Nanobody design against a CcmA-like protein from Methanomicrobiales

How do you grip a surface where small residues, which offer little beyond their backbone, sit among charged arginines and glutamates? A binder has to pack closely against the former without leaving the latter stripped of water and short of partners. That is the problem at this site on a Methanomicrobiales protein annotated as resembling the cell shape determination protein CcmA.

The target sequence, possibly a single domain, is: MKVYRHGDTYIAPNGSFFDGNVKIDGNFIVPAETHVWGNMVVAGCLELGPGSTVGGSIEAASIVIGHDARIKGPVRVSETATICDNACLHSIRAGGDITLRPGVRIGDVNSAETIFVYGKVTSERLFGRAVKVYGI

The starting nanobody is: EVQLVESGGGLVQAGGSLRLSCAASGSILSLNVNRWYRQAPGKQRELVASINPSGRITYVDSVKGRFTISRDNAENTLYLQMNSLKPEDTAVYYCWDFSISSPQPGYWGQGTQVTVSS

The predicted pose of the binder on its target:
């Protein structure tokens, strides 16, 4: 796997394809339309570019999932998560706040803190210390 | 049956130091997200410091540079070293243990009082 490094941040080149599991000991920035077949384990913050796909699960400290991304396995983060417009996820569990933007489709959503729901979101169950809904 | 027992609180003058401990049983802290929260009278419980399984640490801005979270894996104990204490740090401090792999809610200790006099 070839990635660029700047300090504690690793950056996948445009057009990258990962045919297996990915493990990054730092932050990871993944550009738009990047495809990962396996699981991802990122020690820091993961930014998954728009339209990207992940075939397995994701574990990270925090995550920003770009619009229209698709993740087939569970997402588990110790801190915060932001799920941008129209992304499709299996499920998410976070130790911090979870933000769901309009058009997101997801199964169970579990936050130890607050779940913020903006616009129309399709989900199974929402479990949070608080759930705040805006703009429907 | 996770149990978290905080100790080390007390009364201290402004500018002083305290070290809080949280001994855990029924859970392996190094596999989980561990945090210190605090609650001052009449206020909501707020995050102070967090350490995750990878060892990544975060702090609320008001304690950065003064407080240090750490974990002793052999003793299964979470610590909070509090230096340069201010009266606004007066609160009950709670440790918290949370697995990202389990559906269980996070577990809380009973809390330990920290009082900082001016």
């Amino acid at each position: 796997m070839k990635v660029y490094r700047h300090g504690d941040t690793y950056i996948a080149p445009n057009g990258s394809f990962f045919d297996g599991n990915v493990k990054i000991d730092g932050n990871f920035i993944v550009p738009a339309e990047t495809h990962v077949w396996g699981n991802m384990v990122v020690a820091g913050c993961l930014e998954l570019g728009p339209g990207s796909t992940v075939g397995g699960s994701i574990e990270a400290a925090s995550i920003v999932i770009g619009h229209d991304a698709r993740i087939k396995g569970p997402v588990r983060v110790s801190e915060t998560a932001t799920i941008c417009d129209n992304a499709c996820l299996h499920s998410i569990r976070a130790g911090g706040d979870i933000t769901l933007r309009p058009g997101v489709r997801i199964g169970d959503v579990n936050s130890a803190e607050t779940i913020f729901v903006y616009g129309k979101v399709t989900s199974e169950r929402l479990f949070g210390r608080a759930v705040k809904v805006y703009g429907i | 049956e996770v149990q978290l027992v905080e100790s080390g609180g007390g009364l201290v003058q402004a500018g002083g130091s305290l070290r809080l401990s949280c001994a855990a049983s029924g859970s392996i802290l190094s596999l989980n997200v561990n945090r210190w929260y605090r609650q001052a009278p009449g206020k909501q419980r707020e995050l102070v410091a967090s350490i995750n399984p990878s060892g990544r640490i975060t702090y609320v801005d008001s304690v950065k540079g003064r407080f240090t979270i750490s974990r002793d894996n052999a003793e299964n104990t979470l610590y909070l070293q509090m230096n340069s204490l201010k009266p606004e740090d007066t609160a009950v401090y709670y440790c918290w243990d949370f697995s990202i792999s389990s559906p269980q809610p996070g577990y809380w200790g009973q809390g330990t009082q920290v009082t900082v006099s001016s």

Every structure and every change in binding here is computed, not measured. Numbering runs sequentially along each chain, with no antibody scheme applied.

At the start, the binder's CDR3 lies against target Arg93, while its Val33 packs on target Ser78. Binder Arg35 hydrogen bonds to the backbone of target Ser78 and Gly95 and, along with framework Tyr37, engages target Glu113. Mutations always refer to the binder, and each candidate is made from the running best, initially this design.

1. If we introduce Asn52Leu and Phe98Glu, the prediction is much looser binding. No reliable pose emerges, so only the old contacts can guide us. In CDR2, Asn52 hydrogen bonds to target Ser78, which a leucine side chain cannot do. In CDR3, Phe98 covers target Arg93, Ala94, Gly95 and Ala112, a largely nonpolar patch that probably suits a carboxylate poorly.

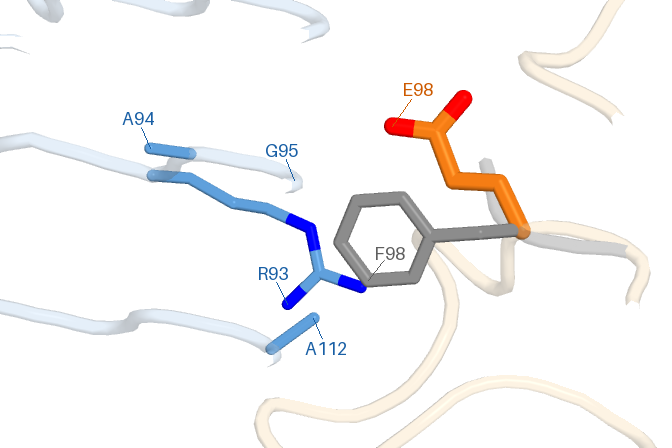
Phe98Glu on the earlier pose near target Arg93, Ala94, Gly95 and Ala112, with the old side chain gray, the new one orange and the target blue. Dashes in these pictures mark polar contacts in a single prediction; only those that persist from model to model count as bonds in the text.

2. Predicted affinity following Val33Gly and Ser102Leu falls sharply against the running best, and the binder cannot be placed with confidence. Glycine removes the CDR1 side chain that rests on target Ser78. Ser102 bonds to target Arg93 through its backbone, which leucine retains, so the contacts suggest no obvious cost there.

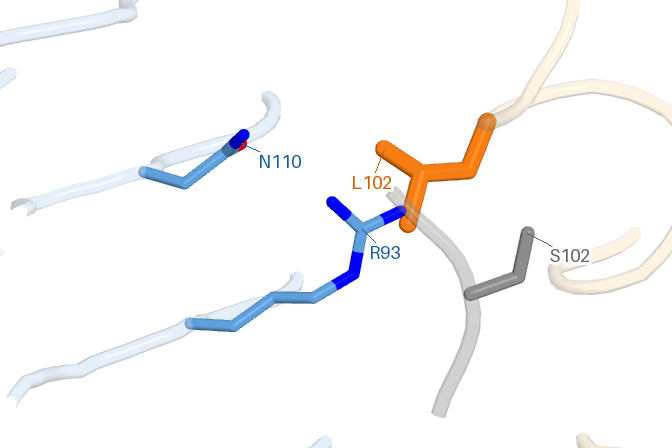
Ser102Leu on the earlier pose, with target Arg93 and Asn110.

3. The binder carrying Ser101Gly and Pro103Phe is predicted to underperform the running best badly, with no dependable pose. Ser101 only grazes target Arg76, and Pro103 target Arg93 and Asn110, so lost contacts explain little. Adding a glycine while removing a proline may leave CDR3 too flexible.

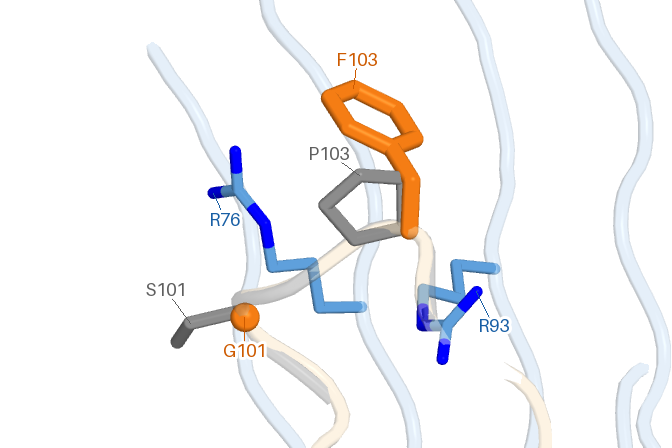
Ser101Gly and Pro103Phe, with target Arg76 and Arg93.

4. With Arg56Asn and Ile100Glu, we can expect far weaker binding, and the model settles on no convincing complex. Arg56 in CDR2 packs on target Ala61 and forms a salt bridge with Glu79, which asparagine cannot replace. Ile100 in CDR3 packs on target Glu59, Arg76 and Ser78, so a glutamate there might be partly buried beside a like charge.

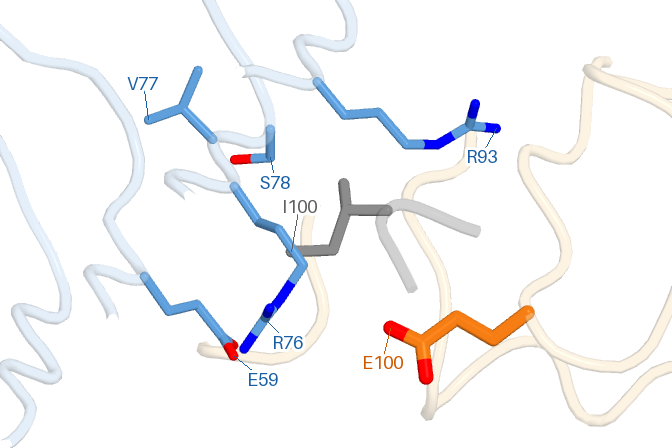
Ile100Glu on the earlier pose, with target Glu59, Arg76, Val77, Ser78 and Arg93.

5. After Ser54Leu and Phe98Glu, computed affinity drops steeply, again without a trustworthy pose. Ser54 in CDR2 only brushes target Ala43. Phe98Glu has now fared badly with two different partners, which makes losing the ring the likelier cause, though neither candidate isolates it.

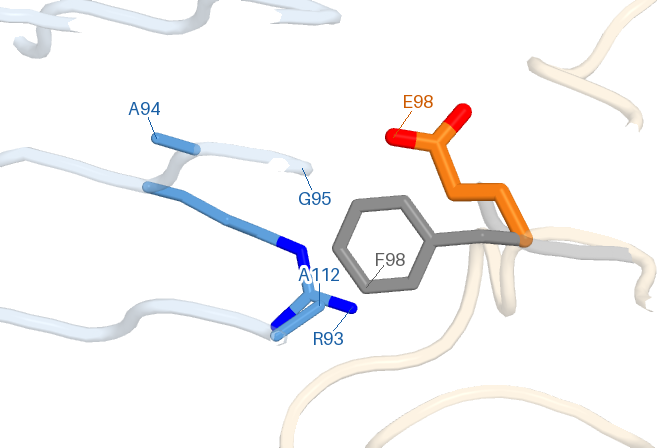
Phe98Glu on the earlier pose, beside target Arg93, Ala94, Gly95 and Ala112.

6. A version with Asn52Tyr and Gln104Lys is predicted to trail the running best by a wide margin, and its placement is uncertain. Tyrosine may be too bulky where Asn52 meets target Ser78. Gln104 in CDR3 bonds to target Arg93 through its backbone, and lysine could keep that bond but brings positive charge near the arginine.

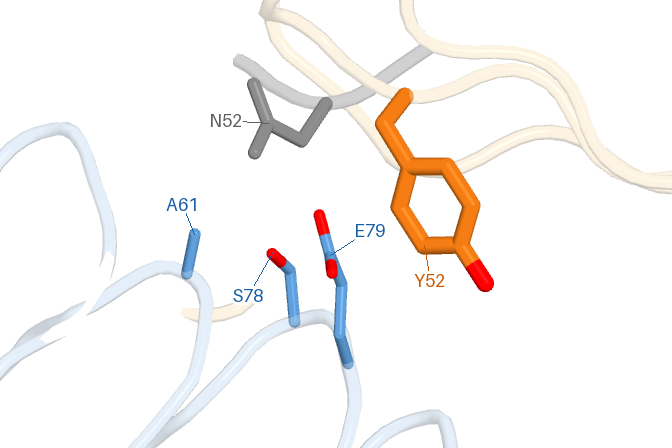
Asn52Tyr, with target Ala61, Ser78 and Glu79.

7. Introduce Arg56Trp and Ile100Leu, and the model gives tighter binding. Trp56 gives up the salt bridge but extends its packing from target Ala61 to Ala43 and Gly44, small residues that a flat ring can approach closely. Target Glu79 finds new partners in binder Arg35 and Ser50, which plausibly offsets the loss. Leu100 keeps target Arg76 and Ser78 and trades Glu59 for Val77. Both mutations go into the running best.

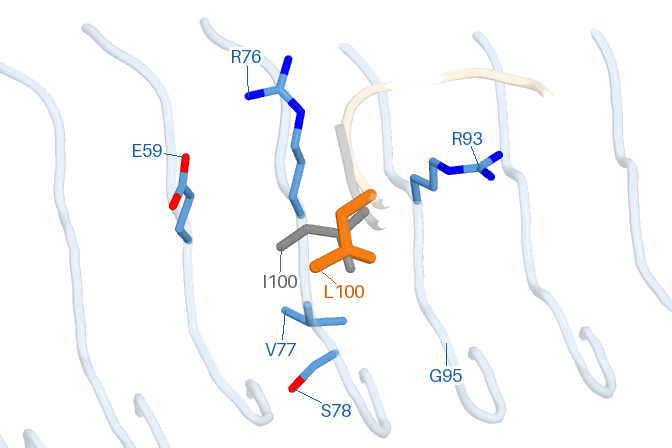
Ile100Leu, with target Glu59, Arg76, Val77, Ser78, Arg93 and Gly95.

8. Modelled affinity following Ser54Phe and Phe98Leu decreases. Phe54 gains packing on target Val41, Ala43 and Ala60, but Leu98 makes only glancing contact with Arg93, Gly95 and Ala112. Leucine is hydrophobic too, so the ring's breadth may be what this patch needs.

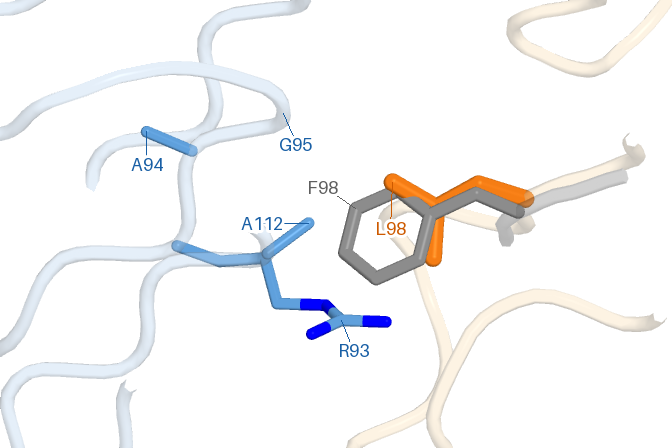
Phe98Leu, with target Arg93, Ala94, Gly95 and Ala112.

9. The nanobody bearing Leu31Arg and Ser101Tyr is predicted to outperform the running best. Position 31 in CDR1 has no consistent target contact before or after. Where serine hardly reaches target Arg76, Tyr101 packs on it and hydrogen bonds to Glu59, a natural use of a ring tipped with a hydroxyl. Binder Trp56 also spreads onto target Gly26 and Asn27. The contacts point to the tyrosine, but the mutations are not separated, and both are kept.

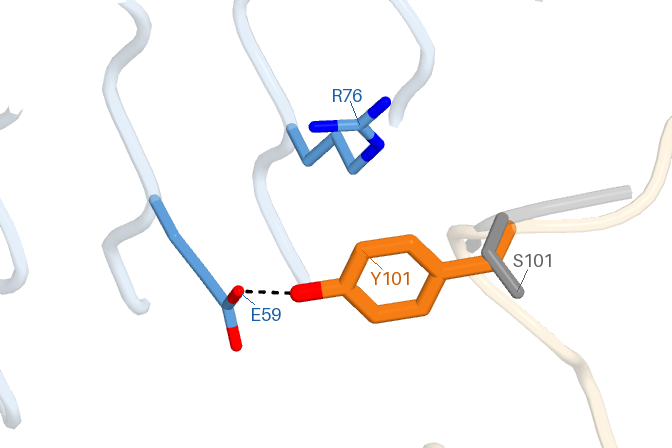
Ser101Tyr, with target Glu59 and Arg76.

10. If we make Ser54Met and Phe98Gln, predicted binding becomes much looser and no credible pose remains. Ser54 by now packs on target Ala43, where methionine adds bulk. Glutamine puts a polar amide on the patch around target Gly95, suggesting that even an uncharged polar group is a poor substitute for the ring.

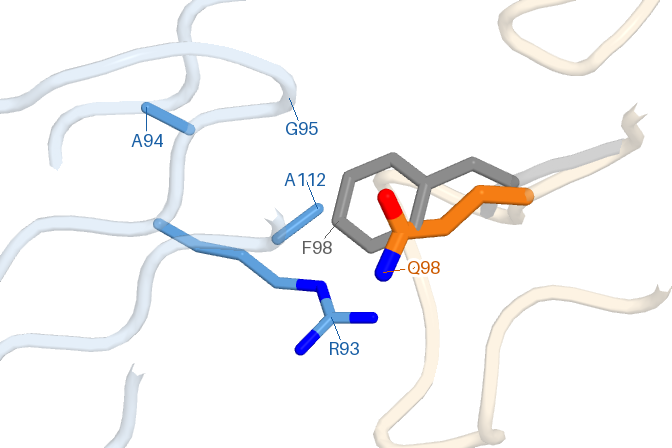
Phe98Gln on the earlier pose, with target Arg93, Ala94, Gly95 and Ala112.

11. With Tyr101Gln and Ser102Arg, expected affinity declines. Gln101 packs on target Arg76 and hydrogen bonds to it, but the bond to Glu59 is gone. Arg102 preserves the backbone bond to target Arg93. Either the missing tyrosine or the added positive charge could be responsible.

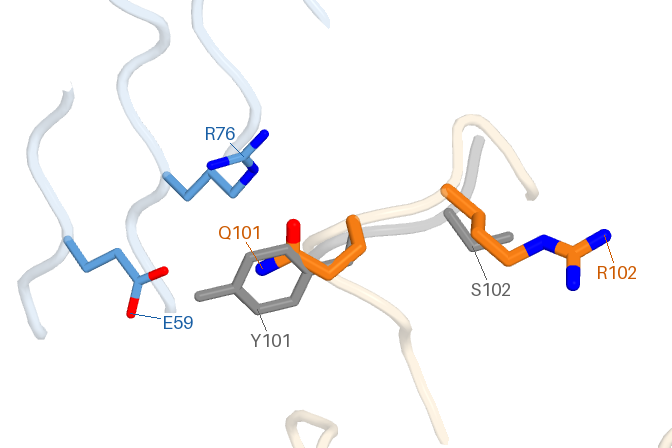
Tyr101Gln and Ser102Arg, with target Glu59 and Arg76.

12. Carrying Asn52Trp and Phe98Met, the binder is predicted to fall far behind the running best, with no well-defined pose. Asn52 both bonds to and packs on target Ser78, and an indole may not fit there. Flexible methionine also lacks the flat face that Phe98 lays over target Ala94 and Gly95.

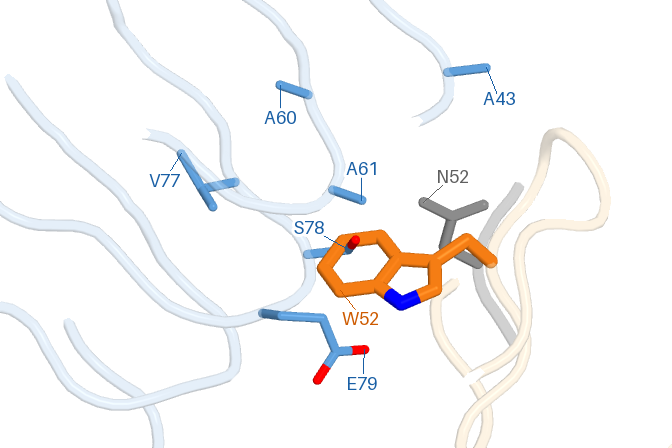
Asn52Trp on the earlier pose, with target Ala43, Ala60, Ala61, Val77, Ser78 and Glu79.

13. Put in Trp56Lys and Leu100Val, and we see much looser binding in the model. The tryptophan's broad packing gives way to faint lysine contacts with target Cys45, Ala61 and Glu79, with no salt bridge. The shorter Val100 still packs on target Arg76 but loses Ser78 and the leucine's backbone bond to Arg76. Binder Ser50 also lets go of target Glu79, and binder Asn52 stops packing on Ser78.

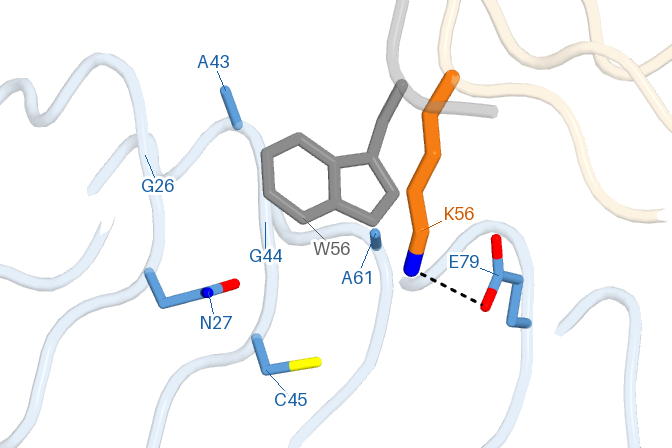
Trp56Lys, with target Gly26, Asn27, Ala43, Gly44, Cys45, Ala61 and Glu79.

14. Computed affinity after Trp96Thr and Pro103Asp goes down. At the base of CDR3, Trp96 packs on target Ala112, while threonine makes no lasting contact. Asp103, like proline, only skims target Arg93 and Asn110, so its charge earns no salt bridge. Elsewhere, binder Arg35 gains packing on target Gly95 and binder Trp56 slips off Gly26.

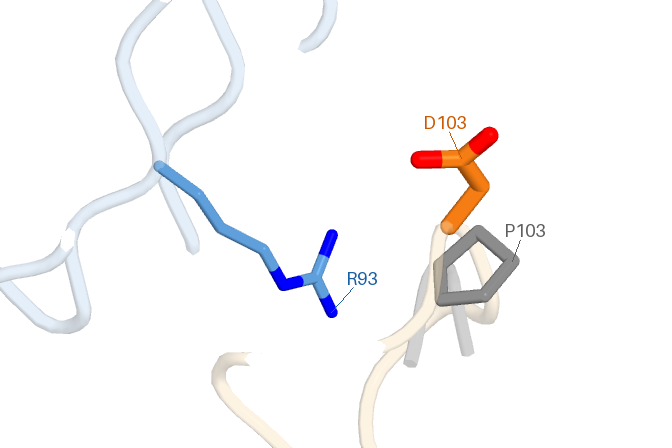
Pro103Asp, with target Arg93.

15. The candidate with Tyr101Glu and Ser102Gln is predicted to underperform the running best. Glu101 scarcely meets target Arg76 and Arg93, and the tyrosine's packing and bond to Glu59 disappear. Gln102 keeps the backbone bond to Arg93, while binder Trp56 loses target Gly26 and Asn27. Nearby Glu59 may be discouraging the new carboxylate.

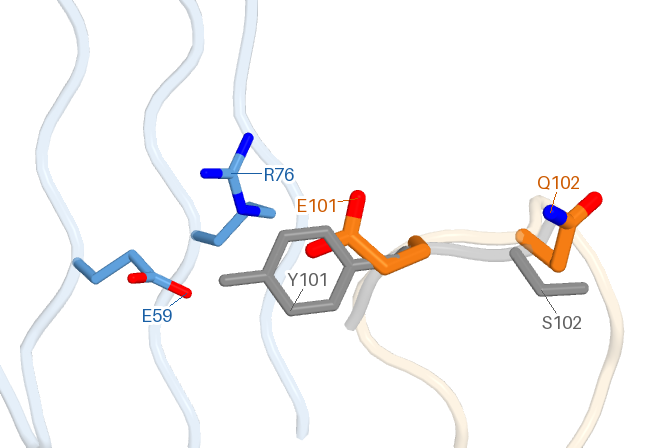
Tyr101Glu and Ser102Gln, with target Glu59 and Arg76.

16. If we introduce Asn52Thr and Ser99Ile, predicted binding holds about steady. Thr52 packs on target Ser78 without the hydrogen bond, and Ile99 in CDR3 keeps serine's backbone bond to Arg93. Binder Ser54 gains a bond to the backbone of target Ala43, while binder Leu100 exchanges Ser78 for packing on Glu59 and a backbone bond to Arg93. These shifts seem to cancel, and the running best stands.

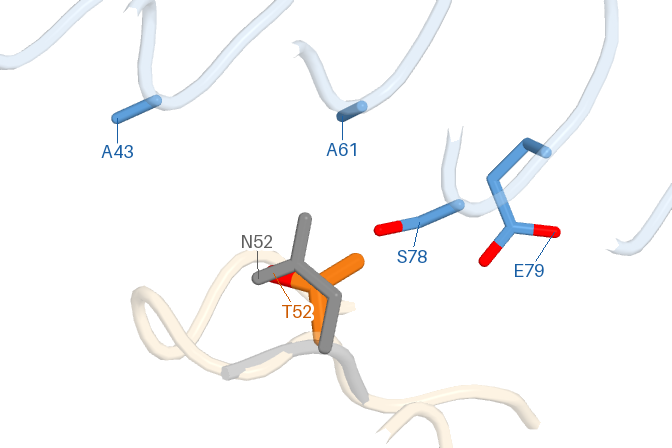
Asn52Thr, with target Ala43, Ala61, Ser78 and Glu79.

17. Predicted affinity following Asn52Ser and Gly106Asp increases. Ser52 loses the hydrogen bond to target Ser78 and only lightly touches it and Ala43. In CDR3, Asp106 packs on target Ala112, where glycine has no stable contact, and binder Tyr101 adds packing on target Glu59. A smaller residue at 52 may let the loops settle closer, but the credit cannot be divided. Both mutations are kept.

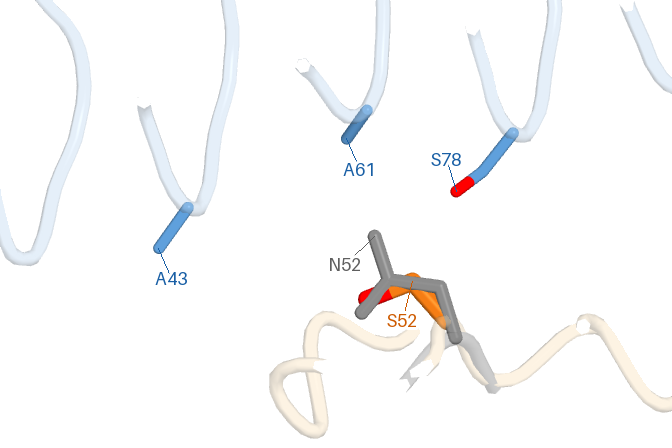
Asn52Ser, with target Ala43, Ala61 and Ser78.

The best design overall is candidate 17, combining Leu31Arg, Asn52Ser, Arg56Trp, Ile100Leu, Ser101Tyr and Gly106Asp. It has a confidently modelled interface and is predicted to bind far better than the start.

Its sequence is: EVQLVESGGGLVQAGGSLRLSCAASGSILSRNVNRWYRQAPGKQRELVASISPSGWITYVDSVKGRFTISRDNAENTLYLQMNSLKPEDTAVYYCWDFSLYSPQPDYWGQGTQVTVSS

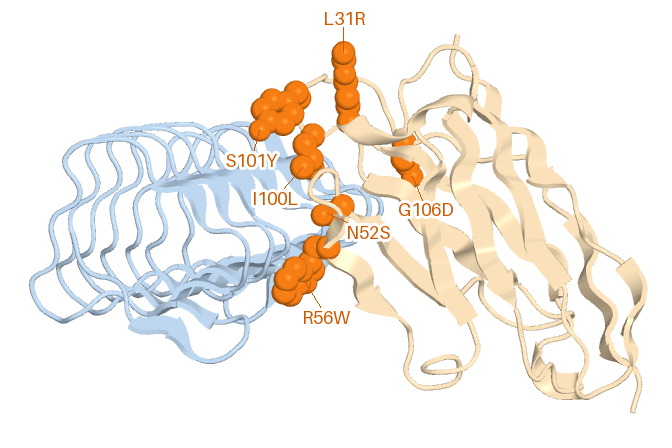
The final complex, with the target pale blue, the binder pale orange and side chains that differ from the start as orange spheres.

So what does this target want? With the caution that every mutation is tested in a pair, the predictions favor flat aromatic rings over its small residues: binder Phe98 on target Ala94, Gly95 and Ala112, Trp96 on Ala112, and Trp56 on Gly26, Ala43, Gly44 and Ala61. They also favor binder Tyr101 against target Glu59 and Arg76, leucine at 100, and a small residue at 52.

On the polar side, they favor keeping binder Arg35, Tyr37 and Ser50 as partners for target Glu79 and Glu113, and the backbone bonds from binder positions 99, 102 and 104 to target Arg93. They argue against replacing Phe98, enlarging position 52, stripping Val33, loosening CDR3, or placing glutamate at 100 or 101 just because a target arginine is close.